The target was L-threonylcarbamoyladenylate synthase from Myxococcota, possibly a single domain of it, and the binder was a 114-residue nanobody (VHH).

Target sequence: MAASEGVGVRRIVSERTALELLCLGEVVAVATESSFGLLADASNPRAVDRLFAAKHRESKGVGLIVPAFSAWERWVTEIPAHARLLAQRFWPGGLTIVLPAAHHVDTRLTQRGTIGVREAGPSAAARLARLSGLVLTATSANPPGAPAALDHVSAERALPGVWVAIGRAPGGLPSTLVALEGARGRLIREGAVARQAVGQVVALD

Starting nanobody: QVQLQESGGGLVQAGGSLRLSCAASGSISSFNTVGWYRQAPGKQREFVAISATVFILYAGSVKGRFTISRDNAKNTVYLQMNSLEPEDTAVYYCNVRRRGLQYWGQGTQVTVSA

Predicted starting complex, target first:
Amino acid sequence: MAASEGVGVRRIVSERTALELLCLGEVVAVATESSFGLLADASNPRAVDRLFAAKHRESKGVGLIVPAFSAWERWVTEIPAHARLLAQRFWPGGLTIVLPAAHHVDTRLTQRGTIGVREAGPSAAARLARLSGLVLTATSANPPGAPAALDHVSAERALPGVWVAIGRAPGGLPSTLVALEGARGRLIREGAVARQAVGQVVALD
Amino acid sequence: QVQLQESGGGLVQAGGSLRLSCAASGSISSFNTVGWYRQAPGKQREFVAISATVFILYAGSVKGRFTISRDNAKNTVYLQMNSLEPEDTAVYYCNVRRRGLQYWGQGTQVTVSA
Repeated sequence: MAASEGVGVRRIVSERTALELLCLGEVVAVATESSFGLLADASNPRAVDRLFAAKHRESKGVGLIVPAFSAWERWVTEIPAHARLLAQRFWPGGLTIVLPAAHHVDTRLTQRGTIGVREAGPSAAARLARLSGLVLTATSANPPGAPAALDHVSAERALPGVWVAIGRAPGGLPSTLVALEGARGRLIREGAVARQAVGQVVALD
Repeated sequence: QVQLQESGGGLVQAGGSLRLSCAASGSISSFNTVGWYRQAPGKQREFVAISATVFILYAGSVKGRFTISRDNAKNTVYLQMNSLEPEDTAVYYCNVRRRGLQYWGQGTQVTVSA
């Protein structure tokens, strides 16, 4: 892998190179099913260090993209029945389920002891998770307050010095976030999956 | 649950060769990646080689001397180490990734004498 050695070296890379970089613990901006996100190996402390060095410092919690349906079981303390039903109904897709984080999860990736997880819909990010077998972080590639980056040129411009996988994202709403407490759900953010659709599976507050 | 058992380590003179093996309890065709890492005394564990379906990577210090390979029929990953140097002395660990989890072997000692 050729590292940047001077002025003018592009950091836009192929999906294959992005896969290699992620497996080595590097951070890569990659198209998701909505916009570009910052991906890093969630189990690698050095990758998490690089993630927080690359993203703007005001963000706290980070979502996770799992490589396969069953992979989330080791990243949360338990999976309630209605959480499993939500995943069965909406994954792969735009529903993020917020649950208490497993003991091994880097606390920088949590918010008040919880993490959001999803099996992402069709996208470069989903392919990279599947091919690598990694649980990958997913957080906004753009600075707070800036428009979402929808192509690799915009992503590179928004995050100078960050590796960017060549590609485009379709835009649209980000994932819906639902937290589960006992038998009920709390909708943190309505996004790609409508409140009414989530409510068909779990009673919402 | 993947169990890994390394073998093939030992003492060898500089310039010599060793072949490390890593036997897996499950089908290695199901692994997203397989790889080798090493740890010398007093140092951090470092990357040696990673093999995935679409790429193979080597650490710069071993490129051209070491080769990672797989034998799917035997569920075994290999590391062929040629032109060994005293600096290659370390415990070598097999690593695999499958569906969001990593698995490590117990390690095998490689000692290269001058």

The site comprised a helical stretch of the target from R16 to L24, a segment from R130 to V135 running from helix into loop, and residues including D41, A68, R74 and H104. Numbering is sequential along each chain and follows no antibody scheme. All structures and outcomes were computed, and no binding was measured. Each design was made from the best so far, the incumbent, and compared with it. Edits always refer to the nanobody.

L57F, in CDR2, was predicted to bind more weakly. The leucine had rested against target E20 and L24, whereas the variant could not be placed reliably. A rigid aromatic ring may have fitted this helix surface less well.

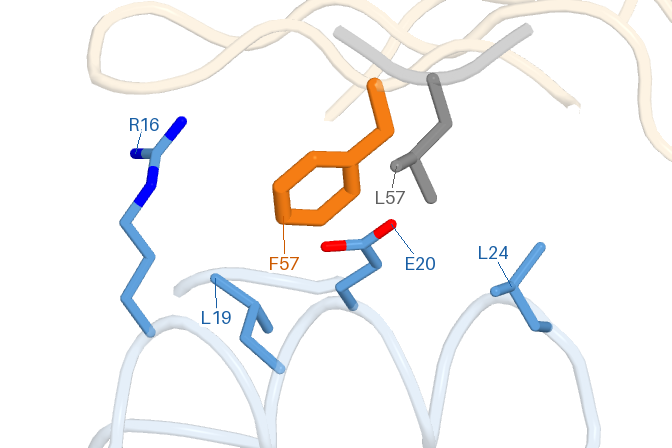
L57F near target R16, L19, E20 and L24, with the old side chain gray, the new one orange and target residues blue. Each close-up shows one of several predicted models, with close polar atoms joined by dashes; some don't hold up in repeat predictions, and the text doesn't count them.

V54G+R99Y was expected to hurt. In CDR2, V54 had lain against target R16, while R99 in CDR3 had grazed target P67, S70, A71 and G133. The new binding mode was uncertain, and the loss of valine packing could not be separated from the added ring.

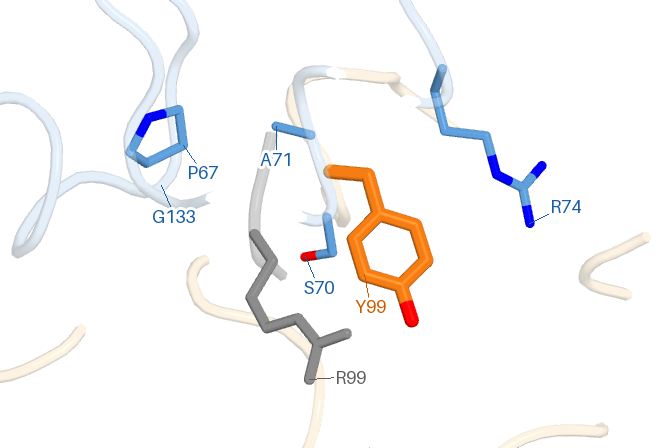
R99Y beside target P67, S70, A71, R74 and G133.

G100R, in CDR3, was predicted to bind far more weakly. The glycine had formed a backbone-to-backbone hydrogen bond with target G133, and no dependable arrangement emerged with arginine. So close an approach of the main chains probably left little room for a long side chain.

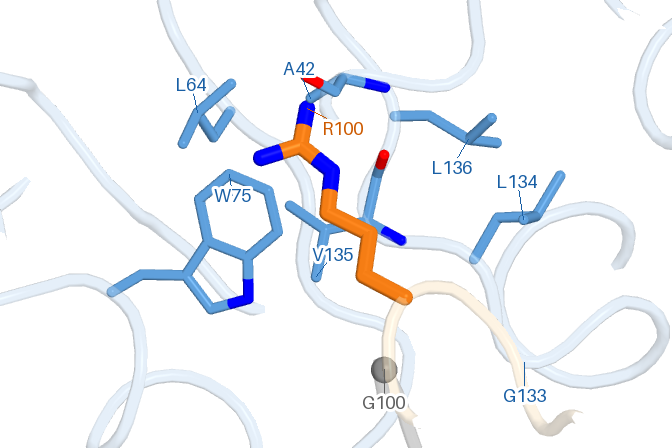
G100R overlaid on the earlier pose, near target W75, G133, L134 and V135.

The CDR1 edit N32D was expected to hurt. N32 had hydrogen-bonded to the backbone of target R130 and packed against S132 and G133; the variant's position was unresolved. Aspartate has a similar shape but lacks the amide donor, which a backbone carbonyl would need as a partner.

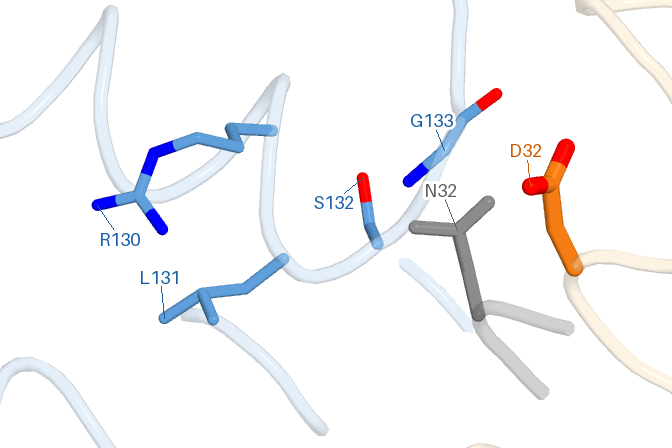
N32D with target R130, L131, S132 and G133.

For R97G, in CDR3, much weaker binding was predicted. The arginine had made a salt bridge with target D41 and leaned on L134. Glycine could supply neither interaction and may also have loosened the loop, and the complex was not modelled with confidence.

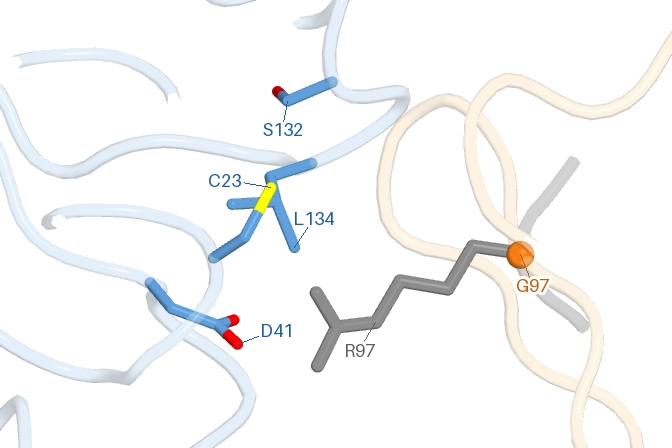
R97G overlaid on the earlier pose, near target C23, D41, S132 and L134.

L101W, also in CDR3, was predicted to bind far more tightly. Leucine had packed against target R74, whereas tryptophan reached both R74 and H104. The neighbouring nanobody G100 also gained a backbone hydrogen bond to target W75. A broad indole suits flat arginine and histidine side chains, and may have helped seat the loop. This design became the incumbent, although the salt bridge from nanobody R97 was no longer seen.

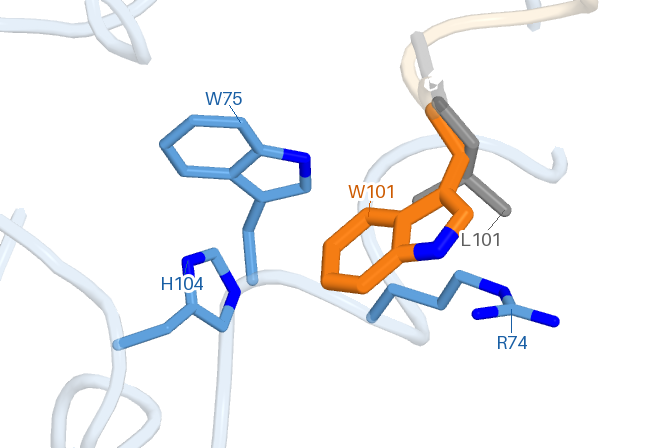
L101W with target R74, W75 and H104.

I50R+R97V+Y103W was expected to hurt substantially. In CDR2, I50 had brushed target C23 and L24, and arginine brushed only C23. V97 met target G133 instead of L134, while CDR3 position 103 stayed in marginal contact with target R74. The lost L134 packing or a new charge near a nonpolar patch could have been responsible.

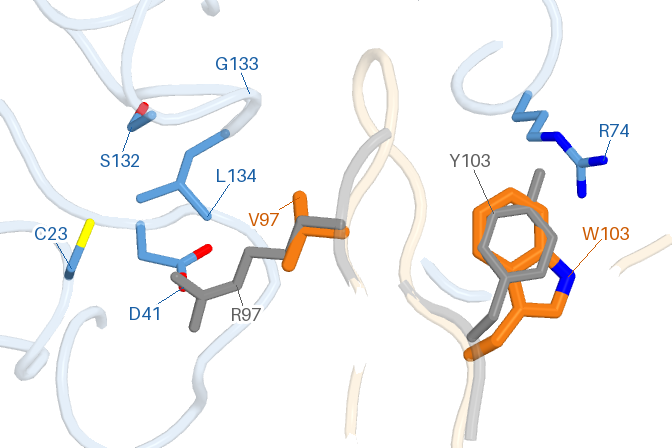
R97V+Y103W near target D41, R74, G133 and L134.

V54W+F55N+W101L was predicted to bind much more weakly and had no well-defined placement. In the incumbent, the V54 backbone had hydrogen-bonded to target R16, and F55 in CDR2 had covered target L19, E20 and C23. Besides enlarging one residue and making the other small and polar, the design undid the favorable tryptophan at 101, which probably explained at least part of the loss.

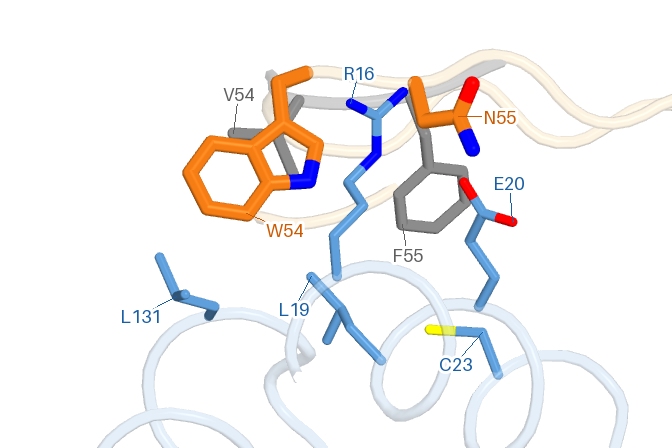
V54W+F55N overlaid on the earlier pose, near target R16, L19, E20 and C23.

A large drop in affinity was predicted for I50F+F55Y+W101D, whose orientation on the target was uncertain. The edits added bulk near target C23 and L24, put a hydroxyl on the ring that had covered L19, and removed the indole from R74 and H104. Any attraction between aspartate and target R74 apparently did not offset these changes.

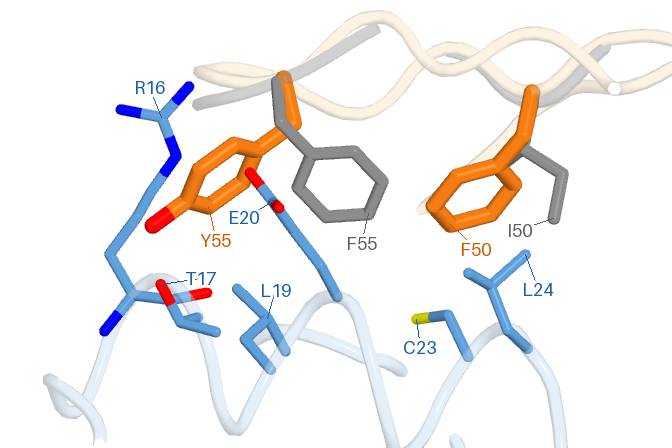
I50F+F55Y overlaid on the earlier pose, near target L19, E20, C23 and L24.

I50N+F55Y+W101Q was likewise expected to hurt greatly, again without a reliable structure. All three edits raised polarity, at the target helix bearing C23 and against target R74 and H104. Neutral glutamine could not reproduce the indole's surface either, though the individual costs remained unknown.

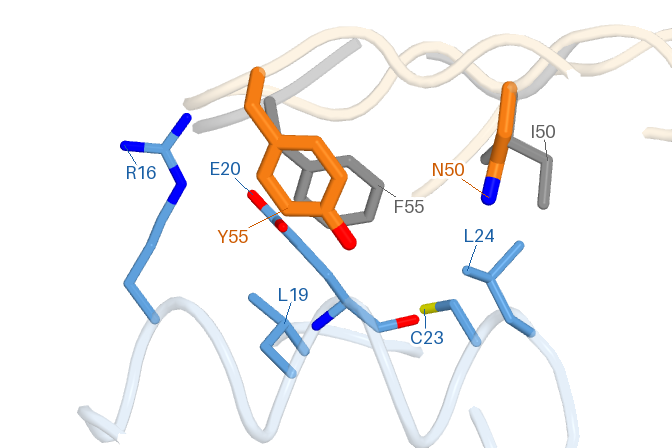
I50N+F55Y overlaid on the earlier pose, near target L19, E20, C23 and L24.

R97Y+G100D+Y103L was predicted to bind far more weakly, and its contacts could not be assigned. It replaced the arginine lying on target L134, the glycine bonded to target W75 and G133, and a tyrosine at the edge of target R74. Crowding at position 100 was one plausible cause, consistent with G100R.

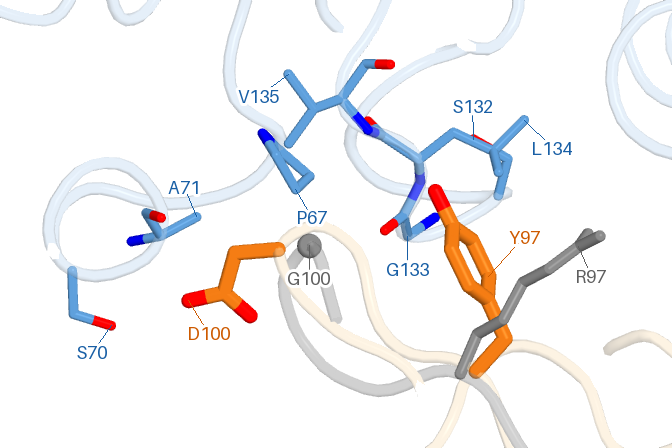
R97Y+G100D overlaid on the earlier pose, near target P67, A71, G133 and L134.

V54I+L57I+R99N was predicted to bind more tightly and was carried forward. I54 kept the backbone hydrogen bond to target R16 and added packing against L19. I57 retained target E20 and L24, N99 remained peripheral near target P67, A68, A71 and G133, and nanobody R97 recovered its salt bridge with target D41. The extra nonpolar contact may have contributed, but no edit was tested alone.

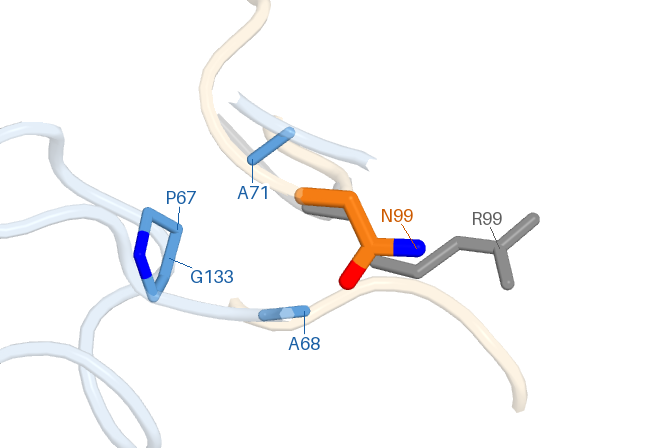
R99N beside target P67, A68, A71 and G133.

N32S+Y103D was expected to hurt. Serine still touched target S132, but hydrogen-bonded to the backbone of G133 instead of R130. Y103, which in this incumbent hydrogen-bonded to target R74, gave way to an aspartate with no persistent contact. Both replacements were shorter and may have failed to reach the original partners.

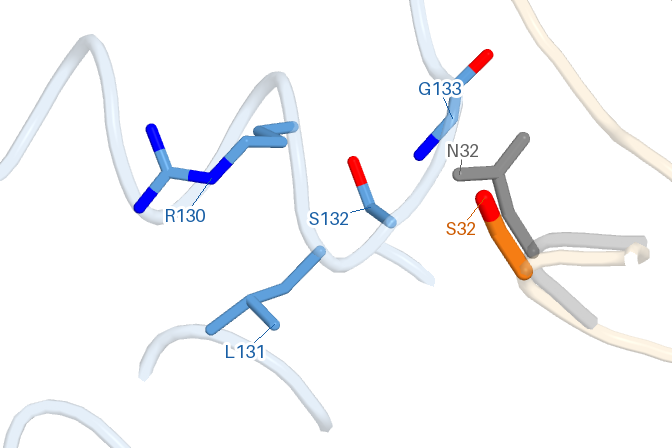
N32S with target R130, L131, S132 and G133.

A52G+R98L was expected to help, and it became the incumbent. Neither position, in CDR2 and CDR3 respectively, made lasting contact with the target before or after. Contacts therefore did not explain the gain, which may have reflected loop conformation.

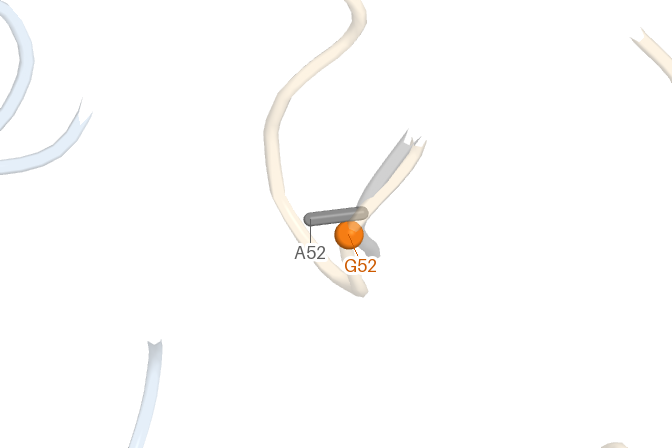
A52G, with no target residue close enough to be drawn.

Much weaker binding was predicted for F55I+G100S, which could not be positioned with confidence. It removed the ring from target L19, E20 and C23 and added a side chain where the nanobody backbone had bonded to target W75 and G133. Either change could have disturbed the fit.

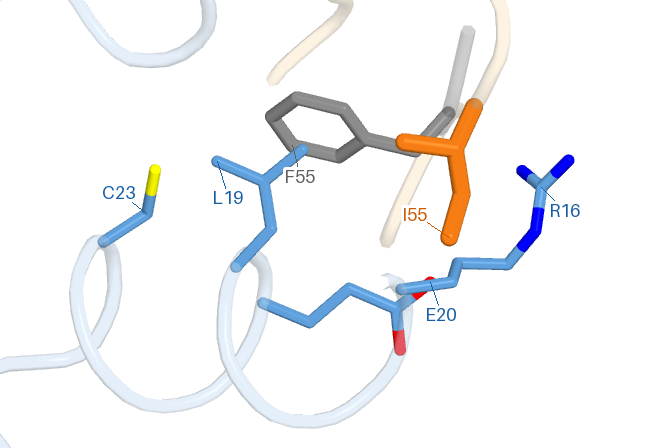
F55I overlaid on the earlier pose, near target R16, L19, E20 and C23.

I50L+I54S+F55I was expected to hurt considerably. L50 grazed target C23 but no longer L24. S54 preserved the backbone hydrogen bond to target R16 while losing L19, and I55 packed against target R16, L19 and E20 but left C23. The pattern suggested that the hydrogen bond could not make up for reduced coverage of the helix.

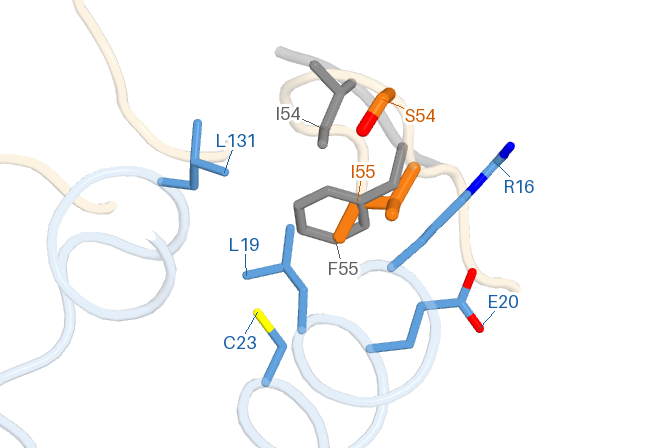
I54S+F55I near target R16, L19, E20, C23 and L131.

F55Y+R97M was predicted to bind far more weakly, with an uncertain binding mode. F55 had covered target L19, E20 and C23, and R97 had lain on target L134, its salt bridge again absent. Both replacements kept roughly the original size, so a poorly accommodated hydroxyl or the lost positive charge may have mattered.

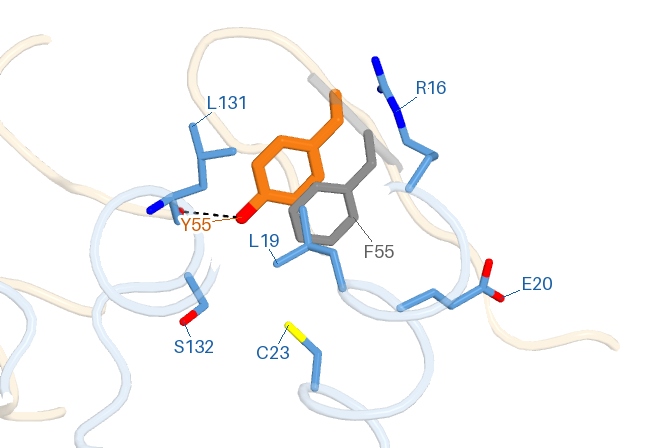
F55Y near target R16, L19, E20, C23 and L131.

N32D+I57M was expected to hurt. D32 touched only target G133, losing S132 and the hydrogen bond to the R130 backbone, while M57 kept target E20 and L24. Elsewhere, nanobody Q44 gained a hydrogen bond to target R46 and I54 reached target L131, but F55 lost target E20 and N99 lost its packing on target A68. Since N32D alone had been unfavorable, it was the likelier cause.

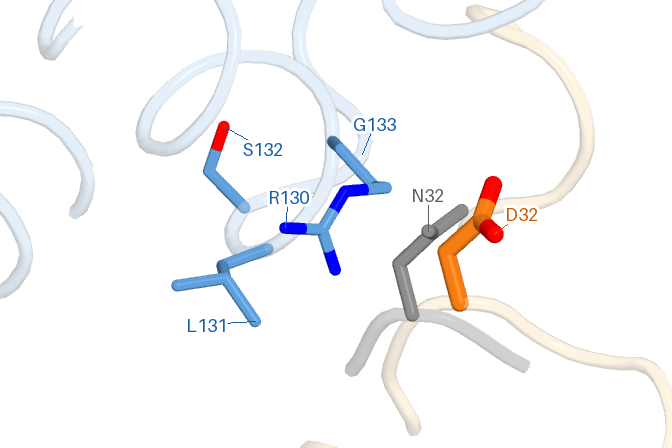
N32D with target R130, L131, S132 and G133.

The best design overall carried A52G+V54I+L57I+R98L+R99N+L101W. It had a confidently modelled interface and was predicted to bind far more tightly than the starting nanobody.

Final nanobody: QVQLQESGGGLVQAGGSLRLSCAASGSISSFNTVGWYRQAPGKQREFVAISGTIFIIYAGSVKGRFTISRDNAKNTVYLQMNSLEPEDTAVYYCNVRLNGWQYWGQGTQVTVSA

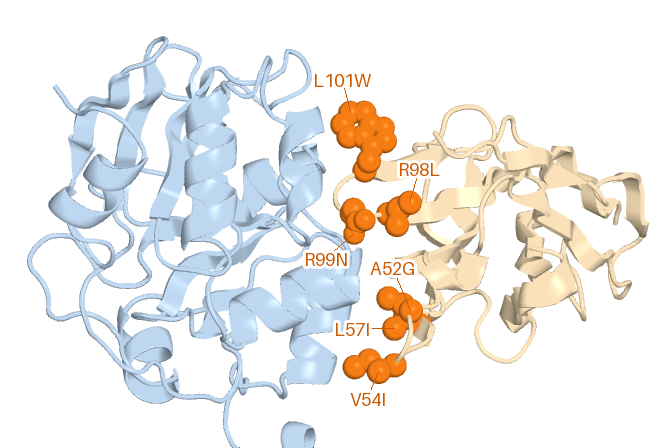
The final complex, with the target pale blue, the nanobody pale orange and side chains differing from the start as orange spheres.

The predictions favored nonpolar coverage of the target helix from R16 to L24, supplied by nanobody I54, F55 and I57 together with framework F47 on target L24. Aliphatic residues suited position 57 better than phenylalanine. Every design replacing F55 or I50 fared much worse, although always with accompanying edits.

Along target R130 to L134, the predictions favored asparagine at nanobody position 32 for backbone hydrogen bonding, glycine at 100 for close approach to target G133 and W75, and arginine at 97. That arginine packed against target L134, while its salt bridge with D41 was intermittent and absent from the final design. At target R74 and H104, a large aromatic at nanobody position 101 gave the clearest predicted gain, with Y103 hydrogen-bonding to R74 alongside it. The changes to avoid, on this evidence, were aspartate at 32, removal of the side chain at 97, added bulk at 100 and smaller residues at 101.